# Reading a nanobody interface on a RelE/ParE family toxin, one mutation at a time

The target is a type II toxin-antitoxin system RelE/ParE family toxin from Acidobacteriota.

Target sequence: MRDHRVEPTDKALVDAGEAYFWINEQSEGIALRWYEGLLKAFRSLEKNPLRCPLAPESAFFEEEIRQLIYGKYRILFTVEGETVFVLRVRHGAQDYLKLEENDTTEE

Starting design, a nanobody: QVQLAESGGGLVQPGGSLRLSCSASGGTSRILFMGWYRQAPGKQRELVASIIGYRGTFTNYADSVKGRFTISRDNVEKRVYLEMNNLKPEDTAVYYCNAFDLDGEYWGQGTQVTVSS

Predicted structure:
Amino acid sequence: MRDHRVEPTDKALVDAGEAYFWINEQSEGIALRWYEGLLKAFRSLEKNPLRCPLAPESAFFEEEIRQLIYGKYRILFTVEGETVFVLRVRHGAQDYLKLEENDTTEE
Amino acid sequence: QVQLAESGGGLVQPGGSLRLSCSASGGTSRILFMGWYRQAPGKQRELVASIIGYRGTFTNYADSVKGRFTISRDNVEKRVYLEMNNLKPEDTAVYYCNAFDLDGEYWGQGTQVTVSS
């Protein structure tokens, strides 16, 4: 079997929890289903993670950072050997803001 | 592979307190979600409380139990507790432990909580 091991980083898990919290303020049922689906999306990277295209961040960080779209969110990850490291979970509307985050966190 | 075992249910009077415990065994993956559901006779199973995130930082509660119930997990993150205070007859139900990791979703066998005079 040519599976990869999927390893969420602590930052990715914090991102996921913060997103869960925000969604949950609107509906508890929606947040739970969203979170369960997110974890299933992480698990899907066990197989053929290179099917996912490079994220725009790849050019910025000079790394092969890939993204998997999950609803309105982007799961950012890298593949190193037989391990997929899930790096971040970002809302799609934040793609541009992430590239400018060093300017916006002090507003 | 992960097996969940609940304990701590029982019969209490209205206004009383109980502490439910759920332990996880087996499995090697980090457990990323733990929660408590309950099901009263003739009703659908409902989420009561959940805990997720790094070191169990994010908790959530059903509106009906906010301020009365507290979910927590121990330092090794393989055990979760539900502290139930100021119990009411409407809290009577079978309480189920639920956990989810990257490999799957797991359920305990349930523990009965009965609130009656």

Everything said here about structure and binding comes from computational prediction, not from measurement. Residues are numbered sequentially along each chain as shown.

## L32I

What happens when L32, in the nanobody's CDR1, becomes isoleucine? The variant ranks worse than the starting design, which remains the incumbent. There, the binder's L32 packs against the target's L13 and L39, and its backbone hydrogen-bonds to the target's Y35. The model does not place I32 with confidence, so its new contacts can't be read. Both side chains are greasy and equal in size, so the inference is that this spot is sensitive to side-chain shape, not just to hydrophobicity.

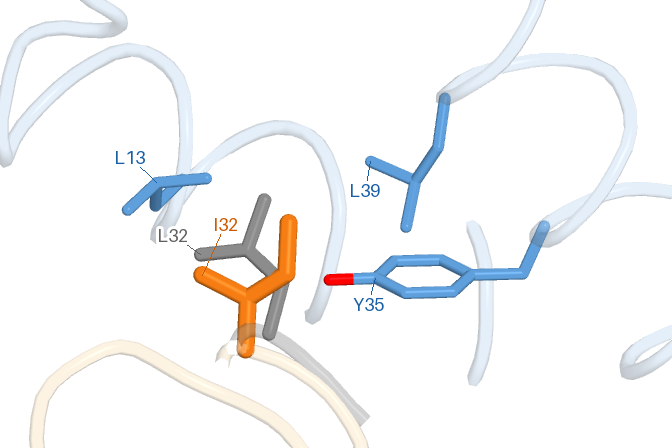
L32I in close-up, with the old side chain in gray, the new one in orange and the target's L13, Y35 and L39 in blue. The close-ups each come from a single predicted structure, whose polar contacts are dashed; some don't hold up in repeat predictions, and the text doesn't count them.

## F58I

Can F58, in CDR2, give up its aromatic ring for isoleucine? This mutation is predicted to be roughly neutral, and the incumbent stays unchanged. F58 lies over the target's G17 and E18. The isoleucine has no confidently modelled position, so the contacts don't show how the ring's loss is offset. One plausible reading is that a greasy side chain of either kind can serve here, at least in this starting context.

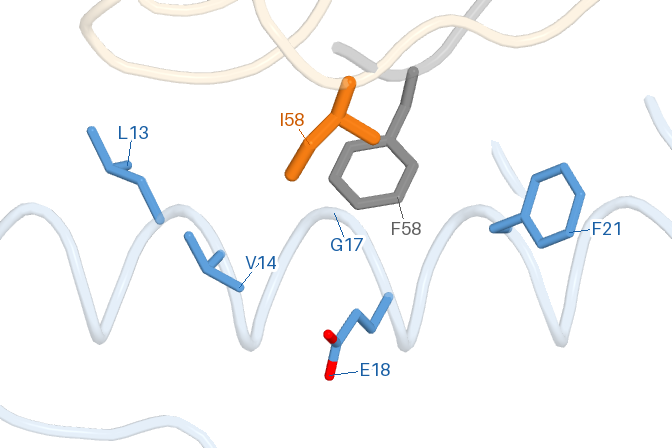
Close-up of F58I with the target's L13, V14, G17, E18 and F21.

## L32Y/F58R

What if both positions change together, with L32 becoming tyrosine and F58 becoming arginine? The double variant is predicted to bind more weakly than the incumbent, which is kept. It puts at risk L32's packing on the target's L13 and L39 as well as F58's packing on G17 and E18. Neither new side chain is confidently placed. Tyrosine is bulkier and more polar than leucine, and arginine brings a charge to a greasy contact; either could plausibly hurt, but the pair cannot say which one does.

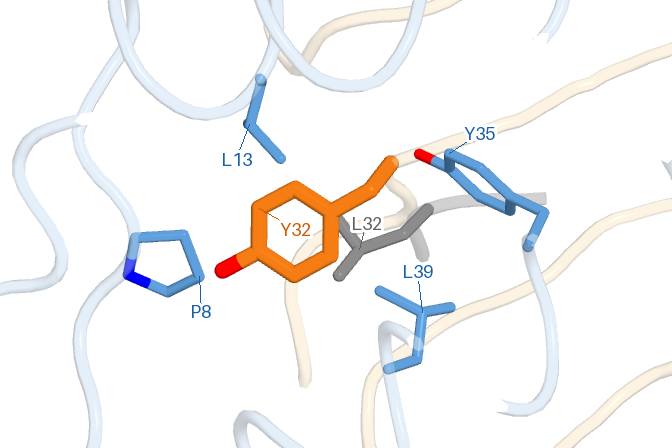
Close-up of the L32Y mutation from the double variant, with the target's P8, L13, Y35 and L39.

## G56D/E105K

What does a pair of charge changes do, with G56 in CDR2 becoming aspartate and E105 in CDR3 becoming lysine? This variant ranks far better, and both mutations carry forward into a new incumbent. In the old design, E105 sits near the target's E36, negative beside negative. K105 forms a salt bridge with E36 instead. At the other site, G56 has no steady contact, while D56 packs on the target's V14.

The surroundings shift too. The binder's R55 gains a salt bridge with the target's D10, and R30 gains a side-chain hydrogen bond to the backbone of P8, while R30's packing on L13 and Y54's packing on D10 disappear. Replacing a repulsion with an attraction at E36 is a likely contributor, but the mutations arrive together, so the credit can't be divided.

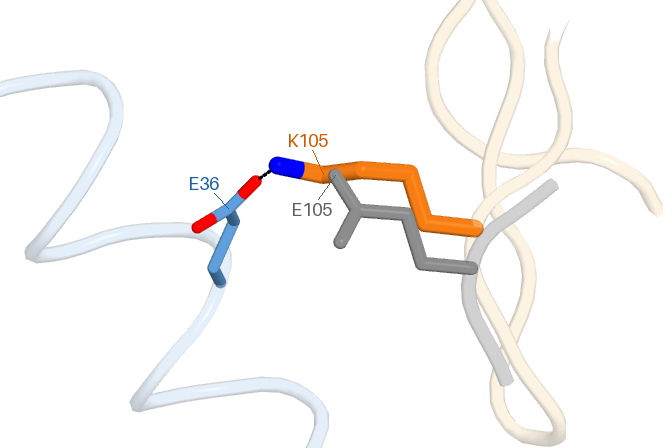
Close-up of the E105K mutation from the double variant, beside the target's E36.

## F33V

Does F33, in CDR1, need its ring, or will valine do? Valine is predicted to be deleterious, so the incumbent keeps its phenylalanine. F33 packs on the target's own L32; V33 packs on the target's Y35 instead. Elsewhere, the binder's L32 loses its backbone hydrogen bond to Y35, D56 no longer packs on V14, and F58 trades E18 for Y20. A new salt bridge between the binder's K66 and the target's E28 does not make up the difference. The smaller side chain probably fills this part of the interface less well.

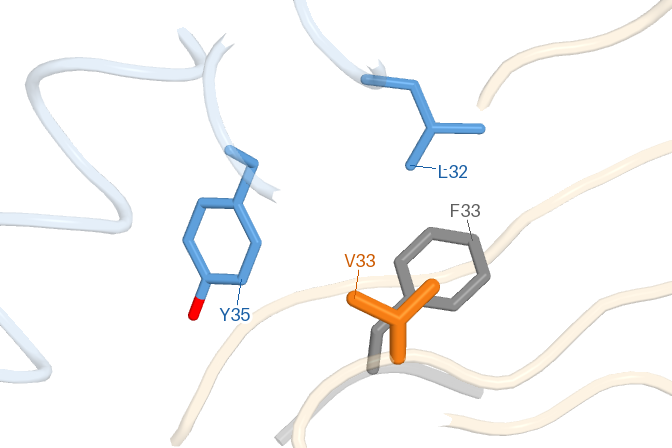
Close-up of F33V with the target's L32 and Y35.

## I52P

Can proline stand in for I52 in CDR2? The prediction is a large loss, and the incumbent is retained. I52 packs on the target's Y20 and Y35, two aromatic residues that suit a greasy partner. P52 has no confident placement, so its contacts explain little. Proline is smaller and also restricts the backbone, and either property could be responsible.

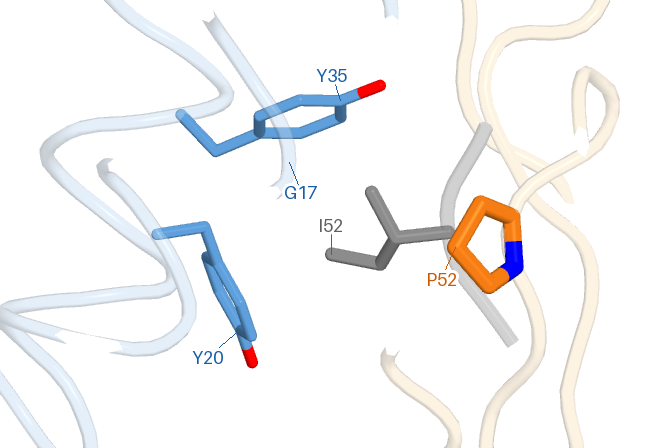
Close-up of I52P, with the variant laid onto the earlier design's pose, near the target's G17, Y20 and Y35.

## K105P

What if the lysine now at position 105 in CDR3 is replaced by proline? The variant ranks far worse, and K105 stays. The lysine's salt bridge with the target's E36 vanishes, and P105 makes no steady contact of its own. Losing a positive charge opposite a glutamate is a reasonable explanation, though proline's effect on the loop may contribute.

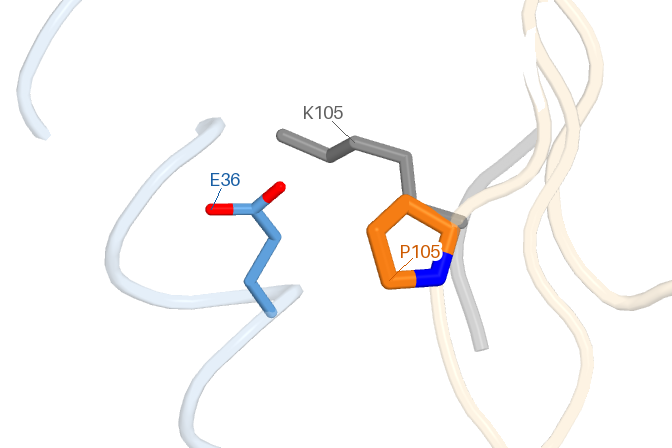
Close-up of K105P beside the target's E36.

## L32I, now alongside D56 and K105

Does isoleucine at position 32 fare differently in the updated background? It is again predicted to weaken binding, this time by a wide margin, and the incumbent keeps L32. The leucine still packs on the target's L13 and L39, with its backbone hydrogen-bonded to Y35. As before, I32 isn't confidently placed. The two results agree that a change of shape alone may be enough to disturb this site.

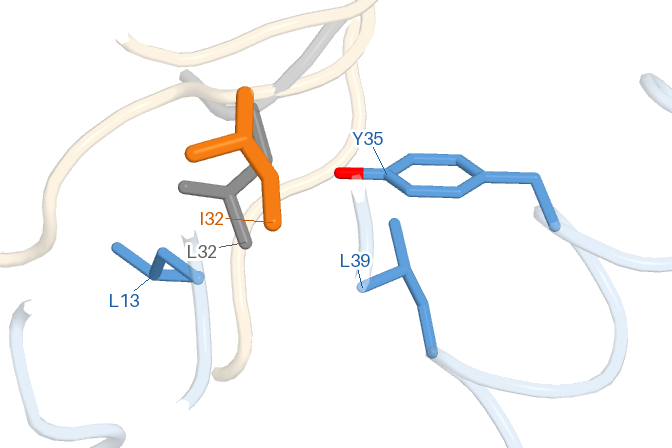
Close-up of L32I in the updated design, with the target's L13, Y35 and L39.

## D103E

Would a longer acid work at D103, in CDR3? Glutamate ranks worse, so aspartate remains. In the incumbent, D103 forms a salt bridge with the target's R2, and its backbone hydrogen-bonds to R43. E103 keeps the backbone bond but exchanges the R2 salt bridge for one with R43. Both acids sit near the target's E46, so the mutation leaves that like-charge clash in place. The contacts show a swap of one salt bridge for another and do not clearly account for the drop.

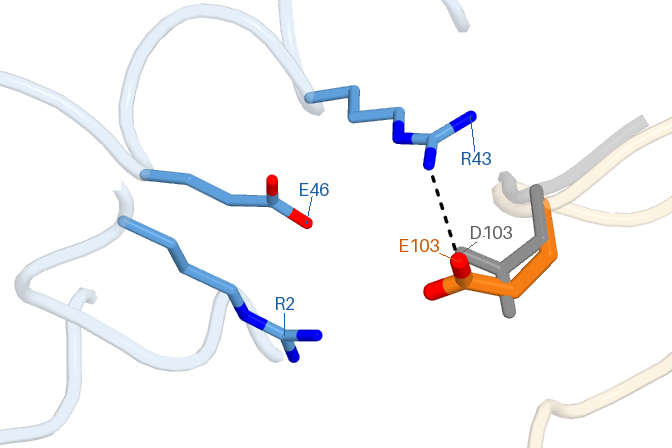
Close-up of D103E with the target's R2, R43 and E46.

## F58Y

What does adding a hydroxyl to F58 do? Tyrosine is predicted to be deleterious here, and phenylalanine is kept. Both rings pack on the target's G17, E18 and F21, so the listed contacts don't explain the difference. The added polarity may be unwelcome at a largely greasy contact, but that is only an inference.

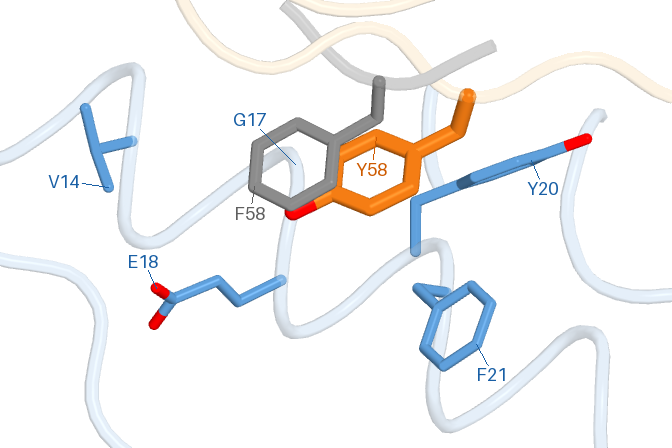
Close-up of F58Y with the target's V14, G17, E18, Y20 and F21.

## F33N/G53I

What if CDR1's F33 becomes asparagine while CDR2's G53 becomes isoleucine? Together, these mutations are predicted to weaken binding greatly, leaving the incumbent in place. F33 packs on the target's L32, while G53 makes only a slight contact with Y35. Neither replacement is confidently positioned. Asparagine is a polar substitute for a greasy ring, which could be costly, but the added bulk at 53 could matter as well.

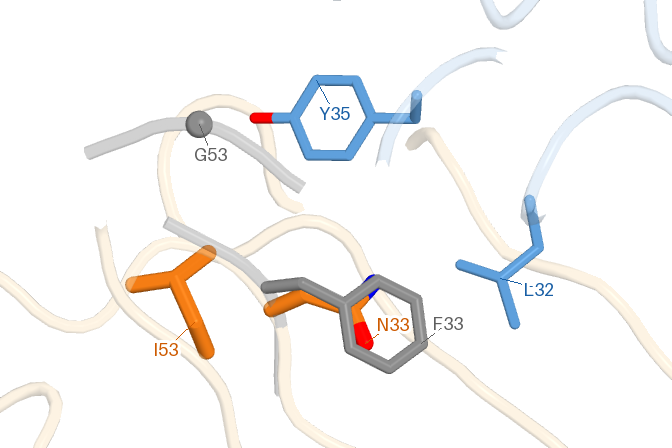
Close-up of F33N/G53I with the target's L32 and Y35.

## R30I

Can a greasy side chain replace R30, in CDR1? Isoleucine ranks far worse, and R30 stays. The arginine forms a salt bridge with the target's D10 and hydrogen-bonds to the backbone of P8. I30 has neither, only a faint touch on L13.

Nearby, the binder's Y54 picks up packing on D10 and L13, and L32 adds packing on Y35. Against that, L32 loses its backbone hydrogen bond to Y35, D56 leaves V14, and D103 loses its salt bridge with R2. The simplest inference is that an uncharged side chain cannot replace arginine's attraction to D10.

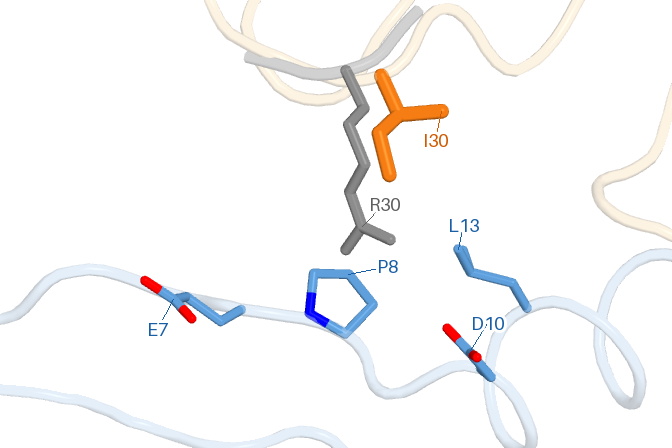
Close-up of R30I with the target's E7, P8, D10 and L13.

## F100I

Is a large ring needed at F100, in CDR3? Isoleucine is predicted to be beneficial, and F100I joins the incumbent. This happens even though the visible contacts shrink: F100 packs on the target's Y35, E36 and L39, whereas I100 packs only on E36. D103 also loses its salt bridge with R2. The contacts therefore don't explain the gain. Perhaps the smaller side chain fits with less crowding.

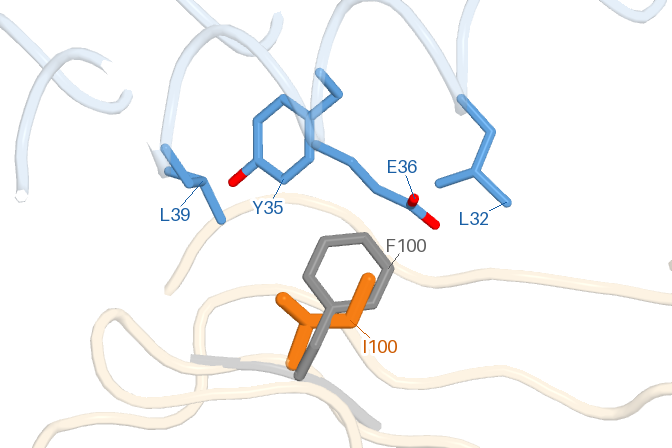
Close-up of F100I with the target's L32, Y35, E36 and L39.

## F58N

What if F58 becomes a small polar residue, asparagine? The variant is predicted to bind much more weakly, so F58 remains. Packing on the target's G17 and E18 gives way to a side-chain hydrogen bond to the backbone of G17, and D56 loses its contact with V14. A single polar contact probably doesn't repay the lost greasy surface.

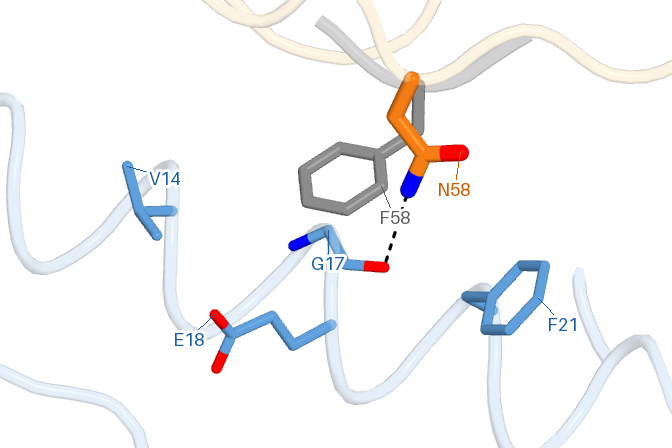
Close-up of F58N with the target's V14, G17, E18 and F21.

## D103N

What happens when D103 loses its charge but keeps nearly the same size? Asparagine ranks better, and D103N is carried forward. The backbone hydrogen bond to the target's R43 survives, while the like-charge approach to E46 is gone. In this incumbent, D103 no longer has its salt bridge with R2, so that contact isn't part of the price. Relief from repulsion is the likely reason.

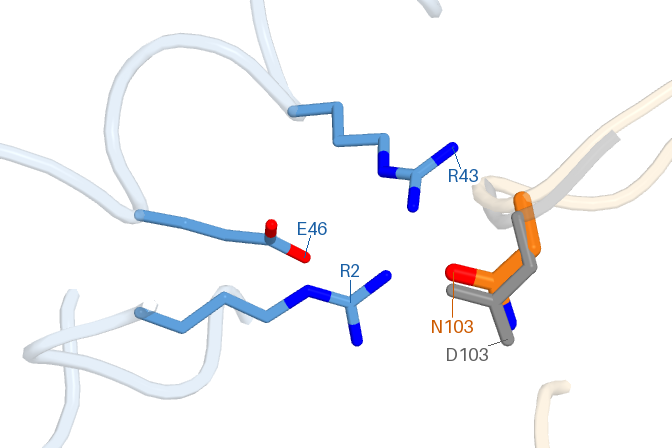
Close-up of D103N with the target's R2, R43 and E46.

## R30S

Could a small polar residue, serine, take over from R30? It is predicted to be strongly deleterious, and the incumbent stands. R30 now forms salt bridges with the target's E7 and D10 and hydrogen-bonds to the backbone of P8. S30 makes no steady contact, and the binder's D63 comes near the target's E28, acid facing acid. As with isoleucine, the missing positive charge is the likeliest cause.

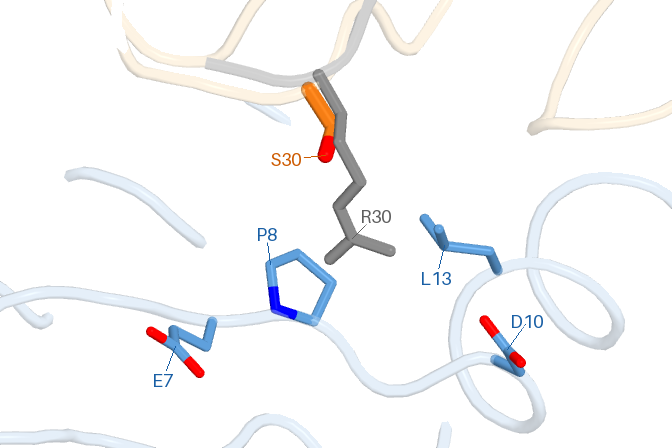
Close-up of R30S with the target's E7, P8, D10 and L13.

## The final design

The overall best is the starting nanobody with G56D/F100I/D103N/E105K, which ranks far better than the start.

Final design: QVQLAESGGGLVQPGGSLRLSCSASGGTSRILFMGWYRQAPGKQRELVASIIGYRDTFTNYADSVKGRFTISRDNVEKRVYLEMNNLKPEDTAVYYCNAIDLNGKYWGQGTQVTVSS

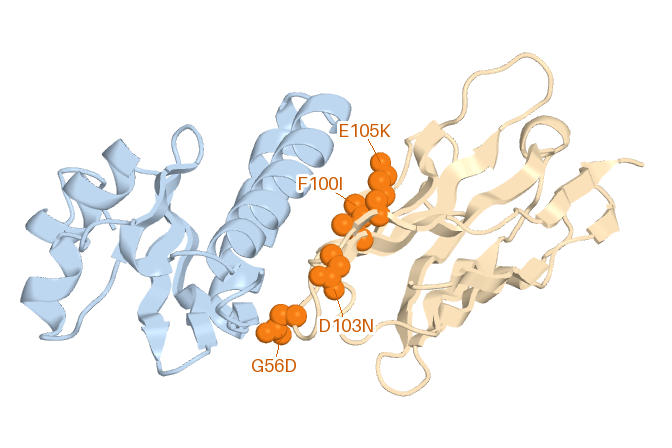
The whole final complex, with the target in pale blue, the binder in pale orange and the side chains that differ from the start as orange spheres.

## What this target wants from a binder

The predictions favor positive charge against the target's acidic patches. Position 30 needs arginine, facing E7 and D10; neither a greasy nor a small polar side chain replaces it. Lysine at 105 suits E36, although its arrival is tied to G56D and its removal was tested only with proline. At 103, near E46, neutral asparagine is preferred over either acid.

Between these charges, the interface favors well-fitted greasy residues. Leucine at 32 is the safest choice, since isoleucine fails in two backgrounds. Phenylalanine at 33 is preferred over valine, and asparagine there fares badly alongside G53I. Isoleucine at 52 faces Y20 and Y35, and proline should be avoided. Position 58 favors phenylalanine over tyrosine or asparagine; isoleucine looks tolerable, but only in the starting background. At 100, isoleucine outranks phenylalanine, so a bigger side chain is not always better.

What to avoid, then, is acid facing acid, polar replacements at the greasy contacts, and proline at 52 or 105.